# Fitting a nanobody to the pocket of a peptidylprolyl isomerase

The site on this peptidylprolyl isomerase posed a problem of mixed chemistry. Aromatic and aliphatic side chains lay close to charged groups and exposed backbone, so a binder had to cover oily surface without stranding polar atoms away from water.

Target sequence: MGVTKTIIKEGSGEKPKPGQTVVIEYTGWLKDASKSDKKGNKFDSSVGRGDFEVKIGVGQVIRGWDEGVTQMRVGEKATLDISRLNSPGTDSMPSDFGYGARGFPGHIPANADLMFDVELKDLK

Starting nanobody sequence: QVQLQESGGGLVQPGGSLRLSCAASGFTLNRYAMSWVRQAPGEGREWVSTIGIFGGRTYYADSVKGRFTIARDNVKNTLYLLMDSLKSDDTAVYYCARYDPIKGGYDYWGQGTQVTVSS

Modelled complex:
């Protein structure tokens, strides 16, 4: 099991279908098992940028989001605990950065375990 | 529209210095992790440096540590790369790019600025 969803606030709306655009507010941390909430260094947040919109369930985002967000209902806020099995290729070692650099050396390690708080605000 | 526009490249002698600028429009630069990536003639792109969103964290490729400094000016919405002690191996087109960790890659790139280090 590569993603575990823990509900913070229940939603009452529909679940996204694959290929549907989701409207999301999120914050992301590197996972730190020594913390009670497992939230280590924050690496990203949509707060202050406007809501994040993306097609879900179709490989346009990291695998843990495709699996985790498609389980959510509109109005739901949840924590996604994502293991490296569902984040392969989120980052890579510098040598894998060749010239099509993927990942984010030093910021998000290759195959990092991640924690996200996610609110599914709407479907389009 | 998101746009990134690099400037400040040029011809410089070995040991010289340059400051590259990347003007951002259509988004608030300090709300995204930002990188410099370079491409030498006939080669693929090589990551150079990154500045993160939180804590002022900066990261450098080993080949440029101690010589290059990434910085940003939130008032001007501009990213910088301060390059010192330049070597011929630093000759490349330098791009600034915006990182999107959810999509797992860079979602916007500038046009690039040429840096040539030659005696």
């Amino acid at each position: 099991m590569g993603v575990t969803k823990t509900i913070i606030k229940e939603g009452s709306g529909e679940k996204p279908k694959p290929g549907q655009t989701v409207v999301i507010e999120y914050t992301g941390w590197l996972k730190d098992a020594s913390k009670s909430d497992k939230k280590g260094n924050k690496f990203d947040s949509s707060v202050g940028r406007g809501d994040f919109e993306v097609k879900i369930g179709v490989g346009q985002v990291i695998r843990g989001w495709d699996e985790g967000v498609t389980q959510m209902r509109v109005g739901e806020k949840a924590t996604l605990d994502i293991s490296r099995l569902n984040s392969p290729g989120t980052d890579s070692m510098p040598s894998d950065f060749g010239y099509g650099a993927r990942g984010f050396p030093g910021h998000i390690p290759a195959n990092a375990d991640l924690m996200f708080d996610v609110e599914l605000k709407d479907l389009k | 529209q998101v746009q990134l526009q690099e400037s400040g490249g040029g011809l410089v002698q070995p040991g010289g210095s340059l400051r590259l600028s990347c003007a951002a429009s259509g988004f608030t630069l300090n709300r995204y992790a930002m990188s410099w990536v370079r491409q030498a003639p006939g080669e693929g792109r090589e990551w150079v440096s990154t500045i993160g969103i939180f804590g002022g964290r900066t990261y450098y490729a080993d080949s440029v540590k101690g010589r290059f400094t990434i910085a940003r000016d939130n008032v001007k919405n501009t990213l910088y790369l301060l390059m010192d002690s330049l070597k011929s191996d630093d000759t490349a087109v330098y791009y600034c790019a915006r990182y999107d960790p959810i999509k797992g890659g860079y979602d916007y790139w500038g046009q690039g600025t040429q840096v040539t280090v030659s005696s």

Residues are numbered sequentially along each chain, not by an antibody convention. Nothing was tested at the bench: all structures and all effects on binding were a model's predictions.

At the start, the binder's third complementarity-determining region (CDR3) placed I102 among target Y26, F52, V61, W65 and F116. CDR2 lay along target K42, F43 and D44, and CDR1 met target R49. Each round mutated the template, meaning the best design up to that point.

## Round 1: I53→T, I102→L and G104→L

According to the prediction, I53→T, I102→L and G104→L made the binder far worse at holding the target. Binder I53 had rested against target D44, I102 had occupied the hydrophobic pocket, and G104 had lacked a regular partner. The mutant could not be placed reliably, so the damage could not be traced to any one mutation. The starting design remained the template.

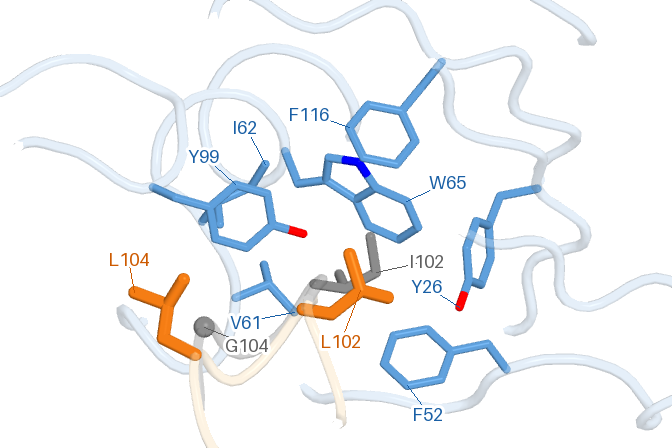
Binder I102→L and G104→L, with old side chains in gray, new ones in orange, and target residues including Y26, F52 and W65 in blue. The close-ups each come from a single predicted structure, whose polar contacts are dashed; the discussion ignores those that don't recur across predictions.

## Round 2: K103→R

When it came to K103→R in CDR3, predicted binding got better. Arginine kept the lysine's contact with target F52 and added a hydrogen bond to the backbone of target E53, probably helped by its longer reach and richer supply of donors. Elsewhere, binder Y32 lost its hydrogen bond to target R49. R103 was carried forward.

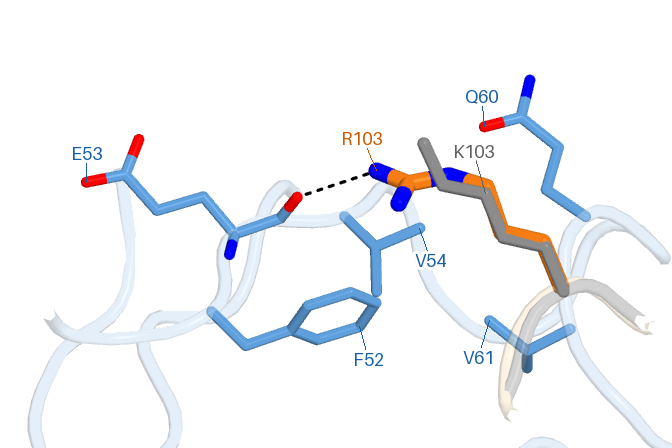
Binder K103→R with target F52, E53 and V54.

## Round 3: R103→L

For R103→L, the computed call was far worse. Leucine gave up both target F52 and the bond to target E53, and only grazed target Q60 and V61. A short, nonpolar side chain apparently could not do the arginine's work, even though binder Y32 regained its bond to target R49. The template kept R103.

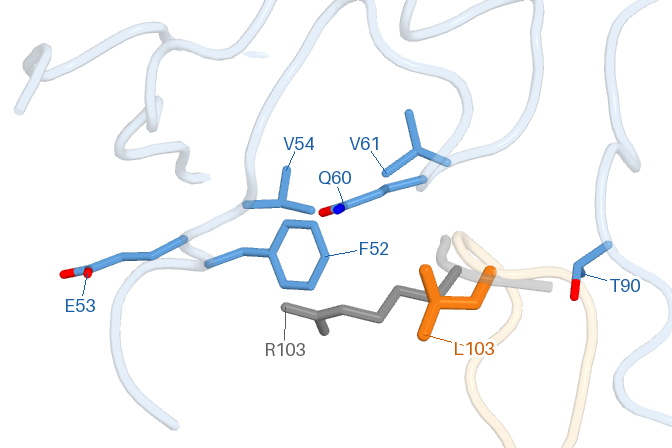
Binder R103→L with target F52, E53, Q60 and V61.

## Round 4: I102→L

When introduced alone into the template, I102→L severely impaired predicted binding. Leucine retained the backbone hydrogen bond with target I62 and still met target Y26, F52, W65 and F116, losing only V61. That small difference did not readily explain so large a penalty. Possibly a side chain that branches farther from the backbone suited the pocket's shape poorly. The mutation was dropped.

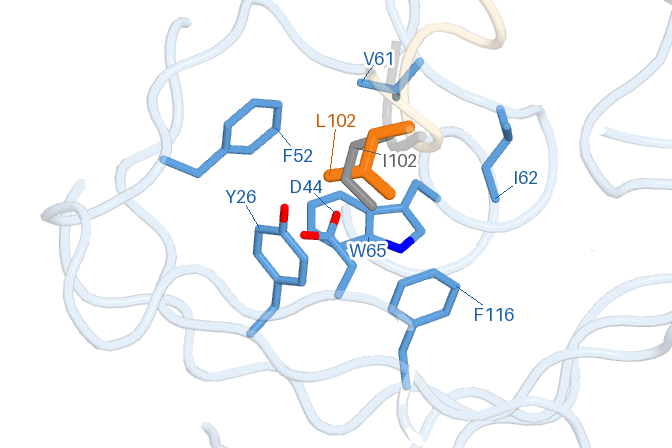
Binder I102→L with target Y26, F52, V61, I62, W65 and F116.

## Round 5: P101→R and I102→R

Should P101→R and I102→R be made, the model forecast, recognition of the target would deteriorate sharply. Binder P101 had lain against target F43 and D44, next to I102 in the pocket. No dependable arrangement emerged with arginines there. The cost of burying charge among aromatic rings was a likely cause, although the two mutations were not separated. The template stood.

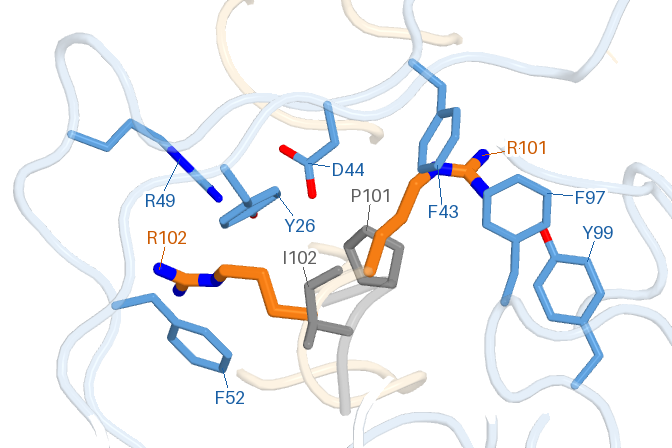
Binder P101→R and I102→R with target Y26, F43, D44 and F52.

## Round 6: R31→E

With R31→E in CDR1, the binder's modelled hold on the target loosened. Glutamate preserved both the contact and the backbone hydrogen bond with target R49, and binder Y32 recovered its own bond to that residue. An acid beside an arginine might have seemed attractive, and the contacts left the decline unexplained. R31 stayed.

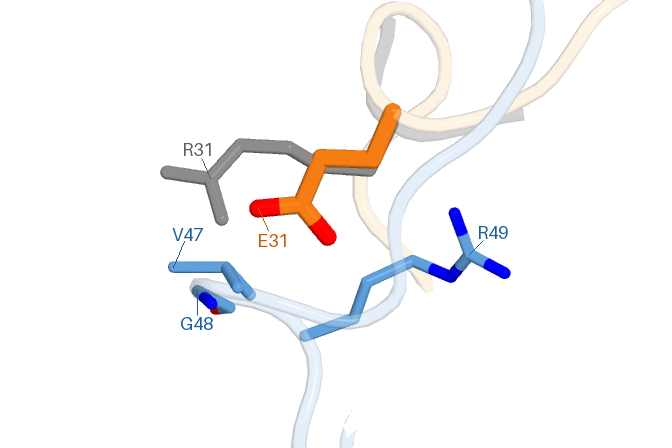
Binder R31→E with target V47, G48 and R49.

## Round 7: Y32→F, R57→E and Y106→K

By the model's estimate, Y32→F, R57→E and Y106→K made the binder much worse at holding the target. Binder F32 only brushed target R49, where tyrosine had sat firmly. Binder position 57 lost its contact with target N41 and its bond to the backbone of target K42, while binder position 106 no longer covered target F104.

New contacts from binder F54 to target S45 and from binder P101 to target I108 did not compensate. No single loss could be blamed, and none of the mutations was kept.

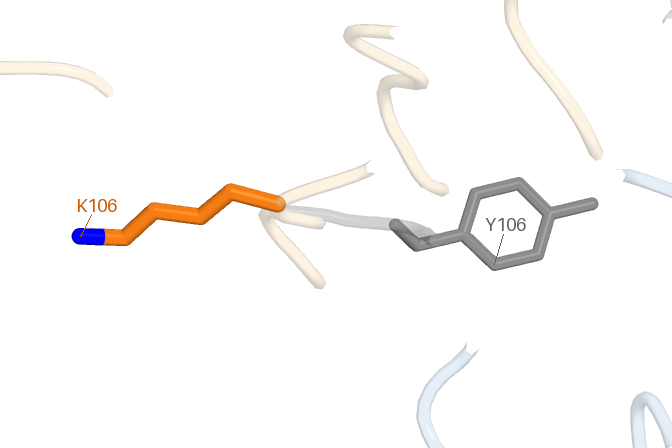
Binder Y106→K, with the old binder superimposed on the new pose and no target residue near enough to draw.

## Round 8: F54→M and D100→K

As for F54→M with D100→K, predicted binding got far worse. The ring of binder F54 had spanned target K42, F43 and D44, whereas binder D100 had only skimmed target F52. The mutant's position was too uncertain to interpret. Removing the ring, reversing the charge or both could have been responsible, and the template was retained.

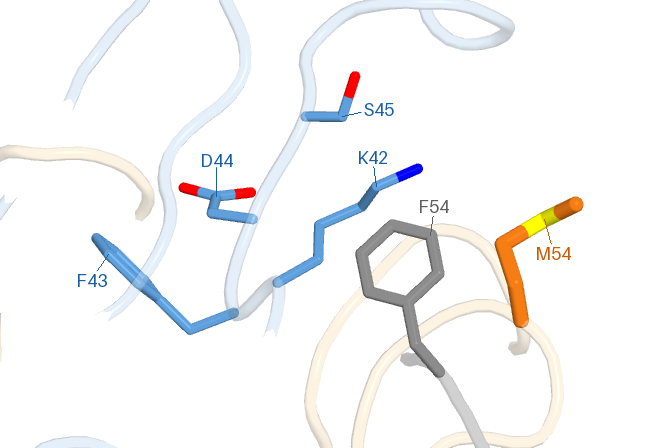
Binder F54→M with target K42, F43, D44 and S45.

## Round 9: G52→A, I102→P and G104→A

For G52→A, I102→P and G104→A together, the predicted verdict was better. Binder A52, like the glycine before it, lay just within reach of target H107. Binder P102 kept target Y26, F52 and W65 and the backbone bond with I62, while giving up V61 and F116. Binder A104 gained a contact with target Y99.

Proline is a plausible guest for an enzyme that acts on prolyl bonds, and all three mutations restrict backbone motion, which may have lowered the cost of ordering the loops. Their separate contributions were unknown, and all three entered the template.

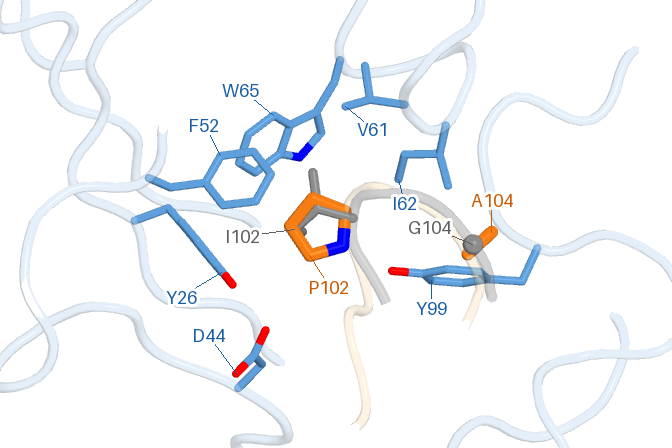
Binder I102→P and G104→A with target Y26, F52, I62, W65 and Y99.

## Round 10: R57→D

Introduced into CDR2, R57→D had essentially no effect on predicted binding. The arginine's hydrogen bond to the backbone of target K42 disappeared, and aspartate found no lasting partner. The bond was presumably worth little, perhaps because water could replace it. The template kept R57.

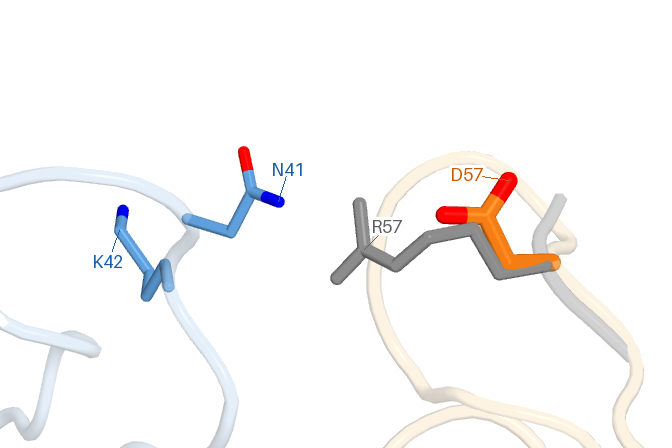
Binder R57→D with target N41 and K42.

## Round 11: R31→K and P101→F

Were R31→K and P101→F made, recognition of the target was expected to improve. Binder K31 reproduced the arginine's interactions with target R49. Binder F101 kept the proline's contacts with target F43 and D44, extended to target Y99, F104, H107 and I108, and made a hydrogen bond from its backbone to target Y99.

Filling this largely aromatic recess with a ring seemed the likelier source of the gain, although neither mutation was tried alone. Both were carried forward.

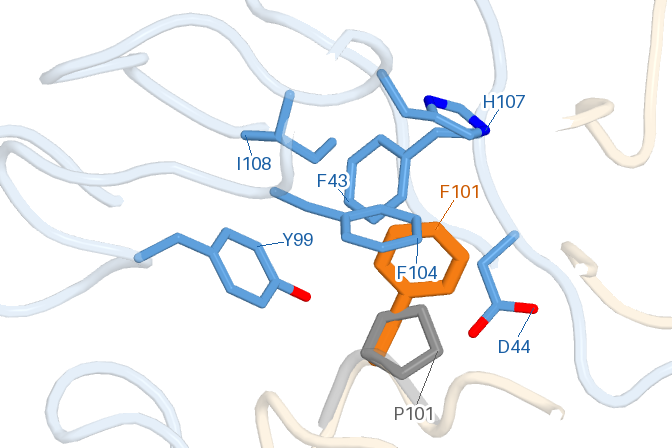
Binder P101→F with target F43, D44, Y99, F104, H107 and I108.

## Round 12: Y32→E, T50→L and R103→W

With Y32→E, T50→L and R103→W, the computed hold on the target loosened greatly. In the template, binder Y32 met target R49, binder T50 met target F104, and binder R103 engaged target F52 and E53. The mutant yielded no trustworthy complex. Crowding by bulkier side chains or loss of the arginine's hydrogen bond may have contributed, but the causes could not be separated. The template was unchanged.

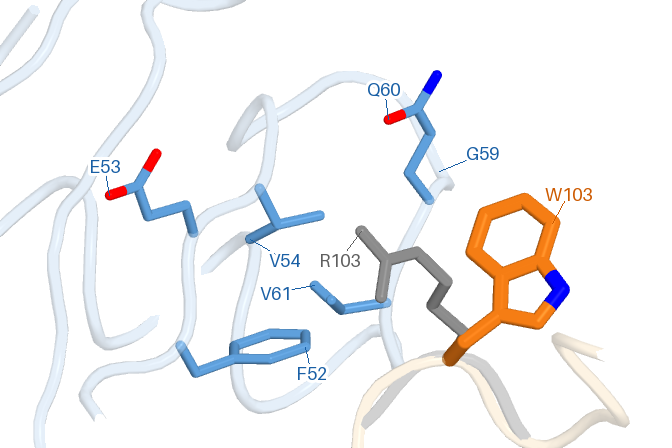
Binder R103→W with target F52, E53, Q60 and V61.

## Round 13: R57→K

According to the prediction, R57→K left the binder about as good at holding the target as before. Lysine lost the bond to the backbone of target K42 and made only glancing contact with target N41. Together with the aspartate result, this suggested that neither the bond nor the charge mattered much here. R57 again stayed.

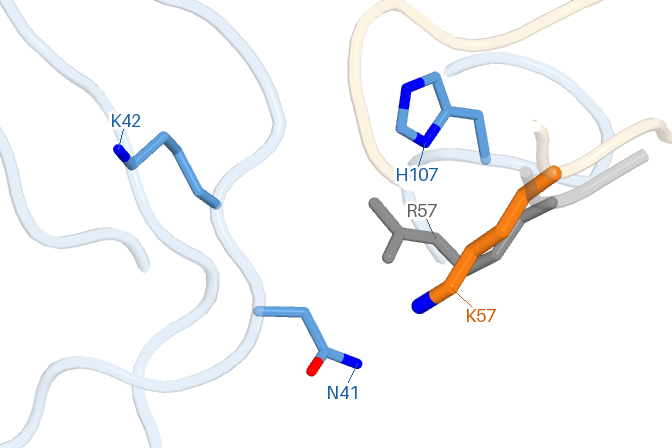
Binder R57→K with target N41, K42 and H107.

## Round 14: D100→Y

In the case of D100→Y in CDR3, modelled binding got far worse. Tyrosine settled against target F52, which aspartate had hardly reached, so the contacts alone did not explain the loss. The small acidic residue may have supported the loop's shape, an inference also consistent with the earlier mutant containing D100→K. The template kept D100.

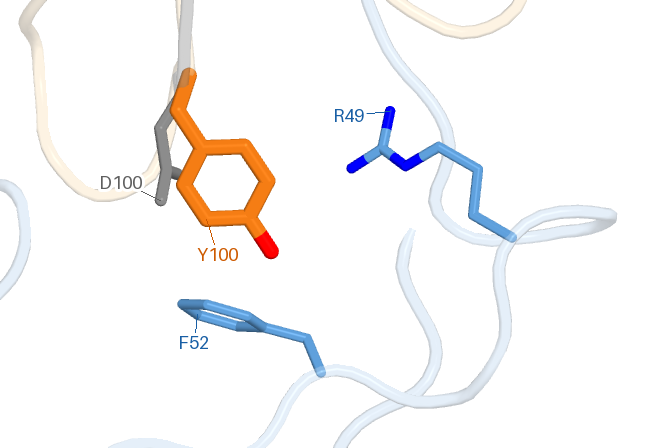
Binder D100→Y with target R49 and F52.

## Round 15: F101→R

For F101→R, the model's call was far worse. The ring's broad contacts and the backbone bond to target Y99 gave way to faint contacts with target Y26, D44, R49 and F52. The binder shifted: its A33 and Y99 reached target H107, while its A104 left target Y99. A flexible cation appeared to be a poor substitute for a ring in this recess, even with target D44 nearby. F101 was retained.

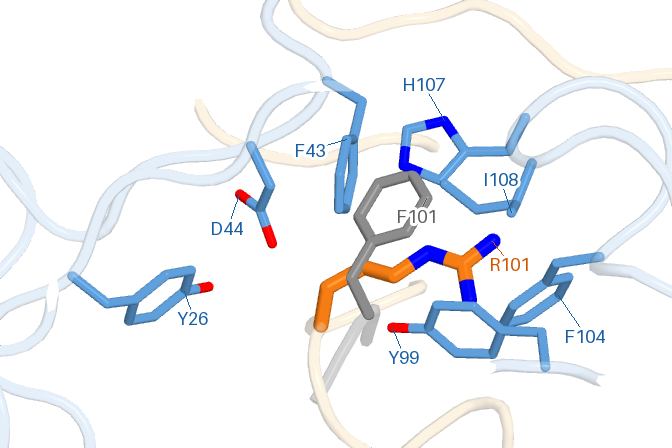
Binder F101→R with target F43, D44, Y99, F104 and H107.

## Round 16: F54→Y

With F54→Y in CDR2, the predicted hold on the target was practically unchanged. Tyrosine covered target K42, F43 and D44 just as phenylalanine had, suggesting that the ring supplied the contact and the hydroxyl added little. The template kept F54.

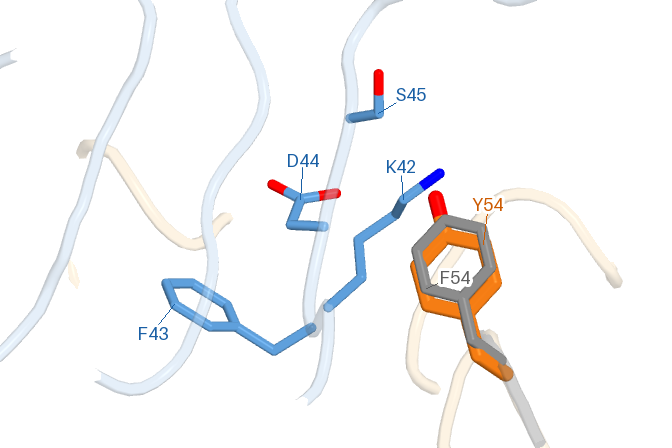
Binder F54→Y with target K42, F43, D44 and S45.

## The resulting design

The best design was the template established in round 11, carrying R31→K, G52→A, P101→F, I102→P, K103→R and G104→A. It was predicted to bind far better than the starting nanobody, and its interface was modelled with confidence.

Final sequence: QVQLQESGGGLVQPGGSLRLSCAASGFTLNKYAMSWVRQAPGEGREWVSTIAIFGGRTYYADSVKGRFTIARDNVKNTLYLLMDSLKSDDTAVYYCARYDFPRAGYDYWGQGTQVTVSS

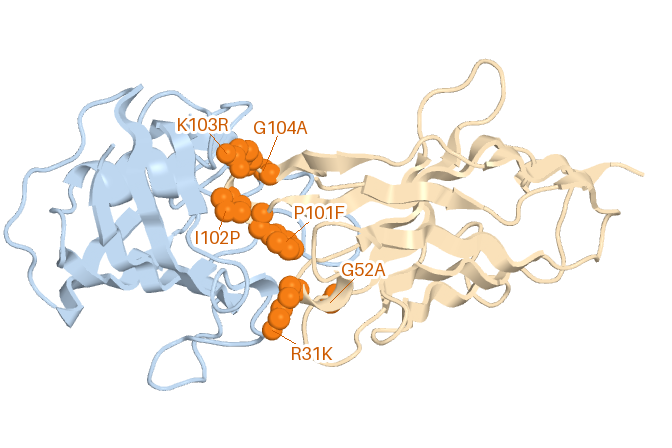
The whole final complex, with the target in pale blue, the binder in pale orange, and side chains that differ from the start as orange spheres.

## What this target wants from a binder

The predictions favored an interface centered on CDR3. At binder position 101 they favored phenylalanine, set among target F43, Y99, F104, H107 and I108. At 102 they favored a compact nonpolar residue facing target Y26, F52 and W65, with its backbone bonded to target I62. Isoleucine served, as did proline when accompanied by alanines at binder 52 and 104. At 103 they favored arginine, which could lie against target F52 while bonding to the backbone of target E53.

Around this core, either phenylalanine or tyrosine suited binder position 54. Position 31 was basic in every template, and position 57 tolerated either charge.

The predictions disfavored arginine at binder 101, leucine at 102 or 103, tyrosine in place of D100 and, less severely, glutamate at 31. Binder Y32, T50 and Y106 were changed only in combinations that fared badly, so preserving them was the cautious reading. Neither a conservative substitution nor an added contact guaranteed that predicted binding would hold up.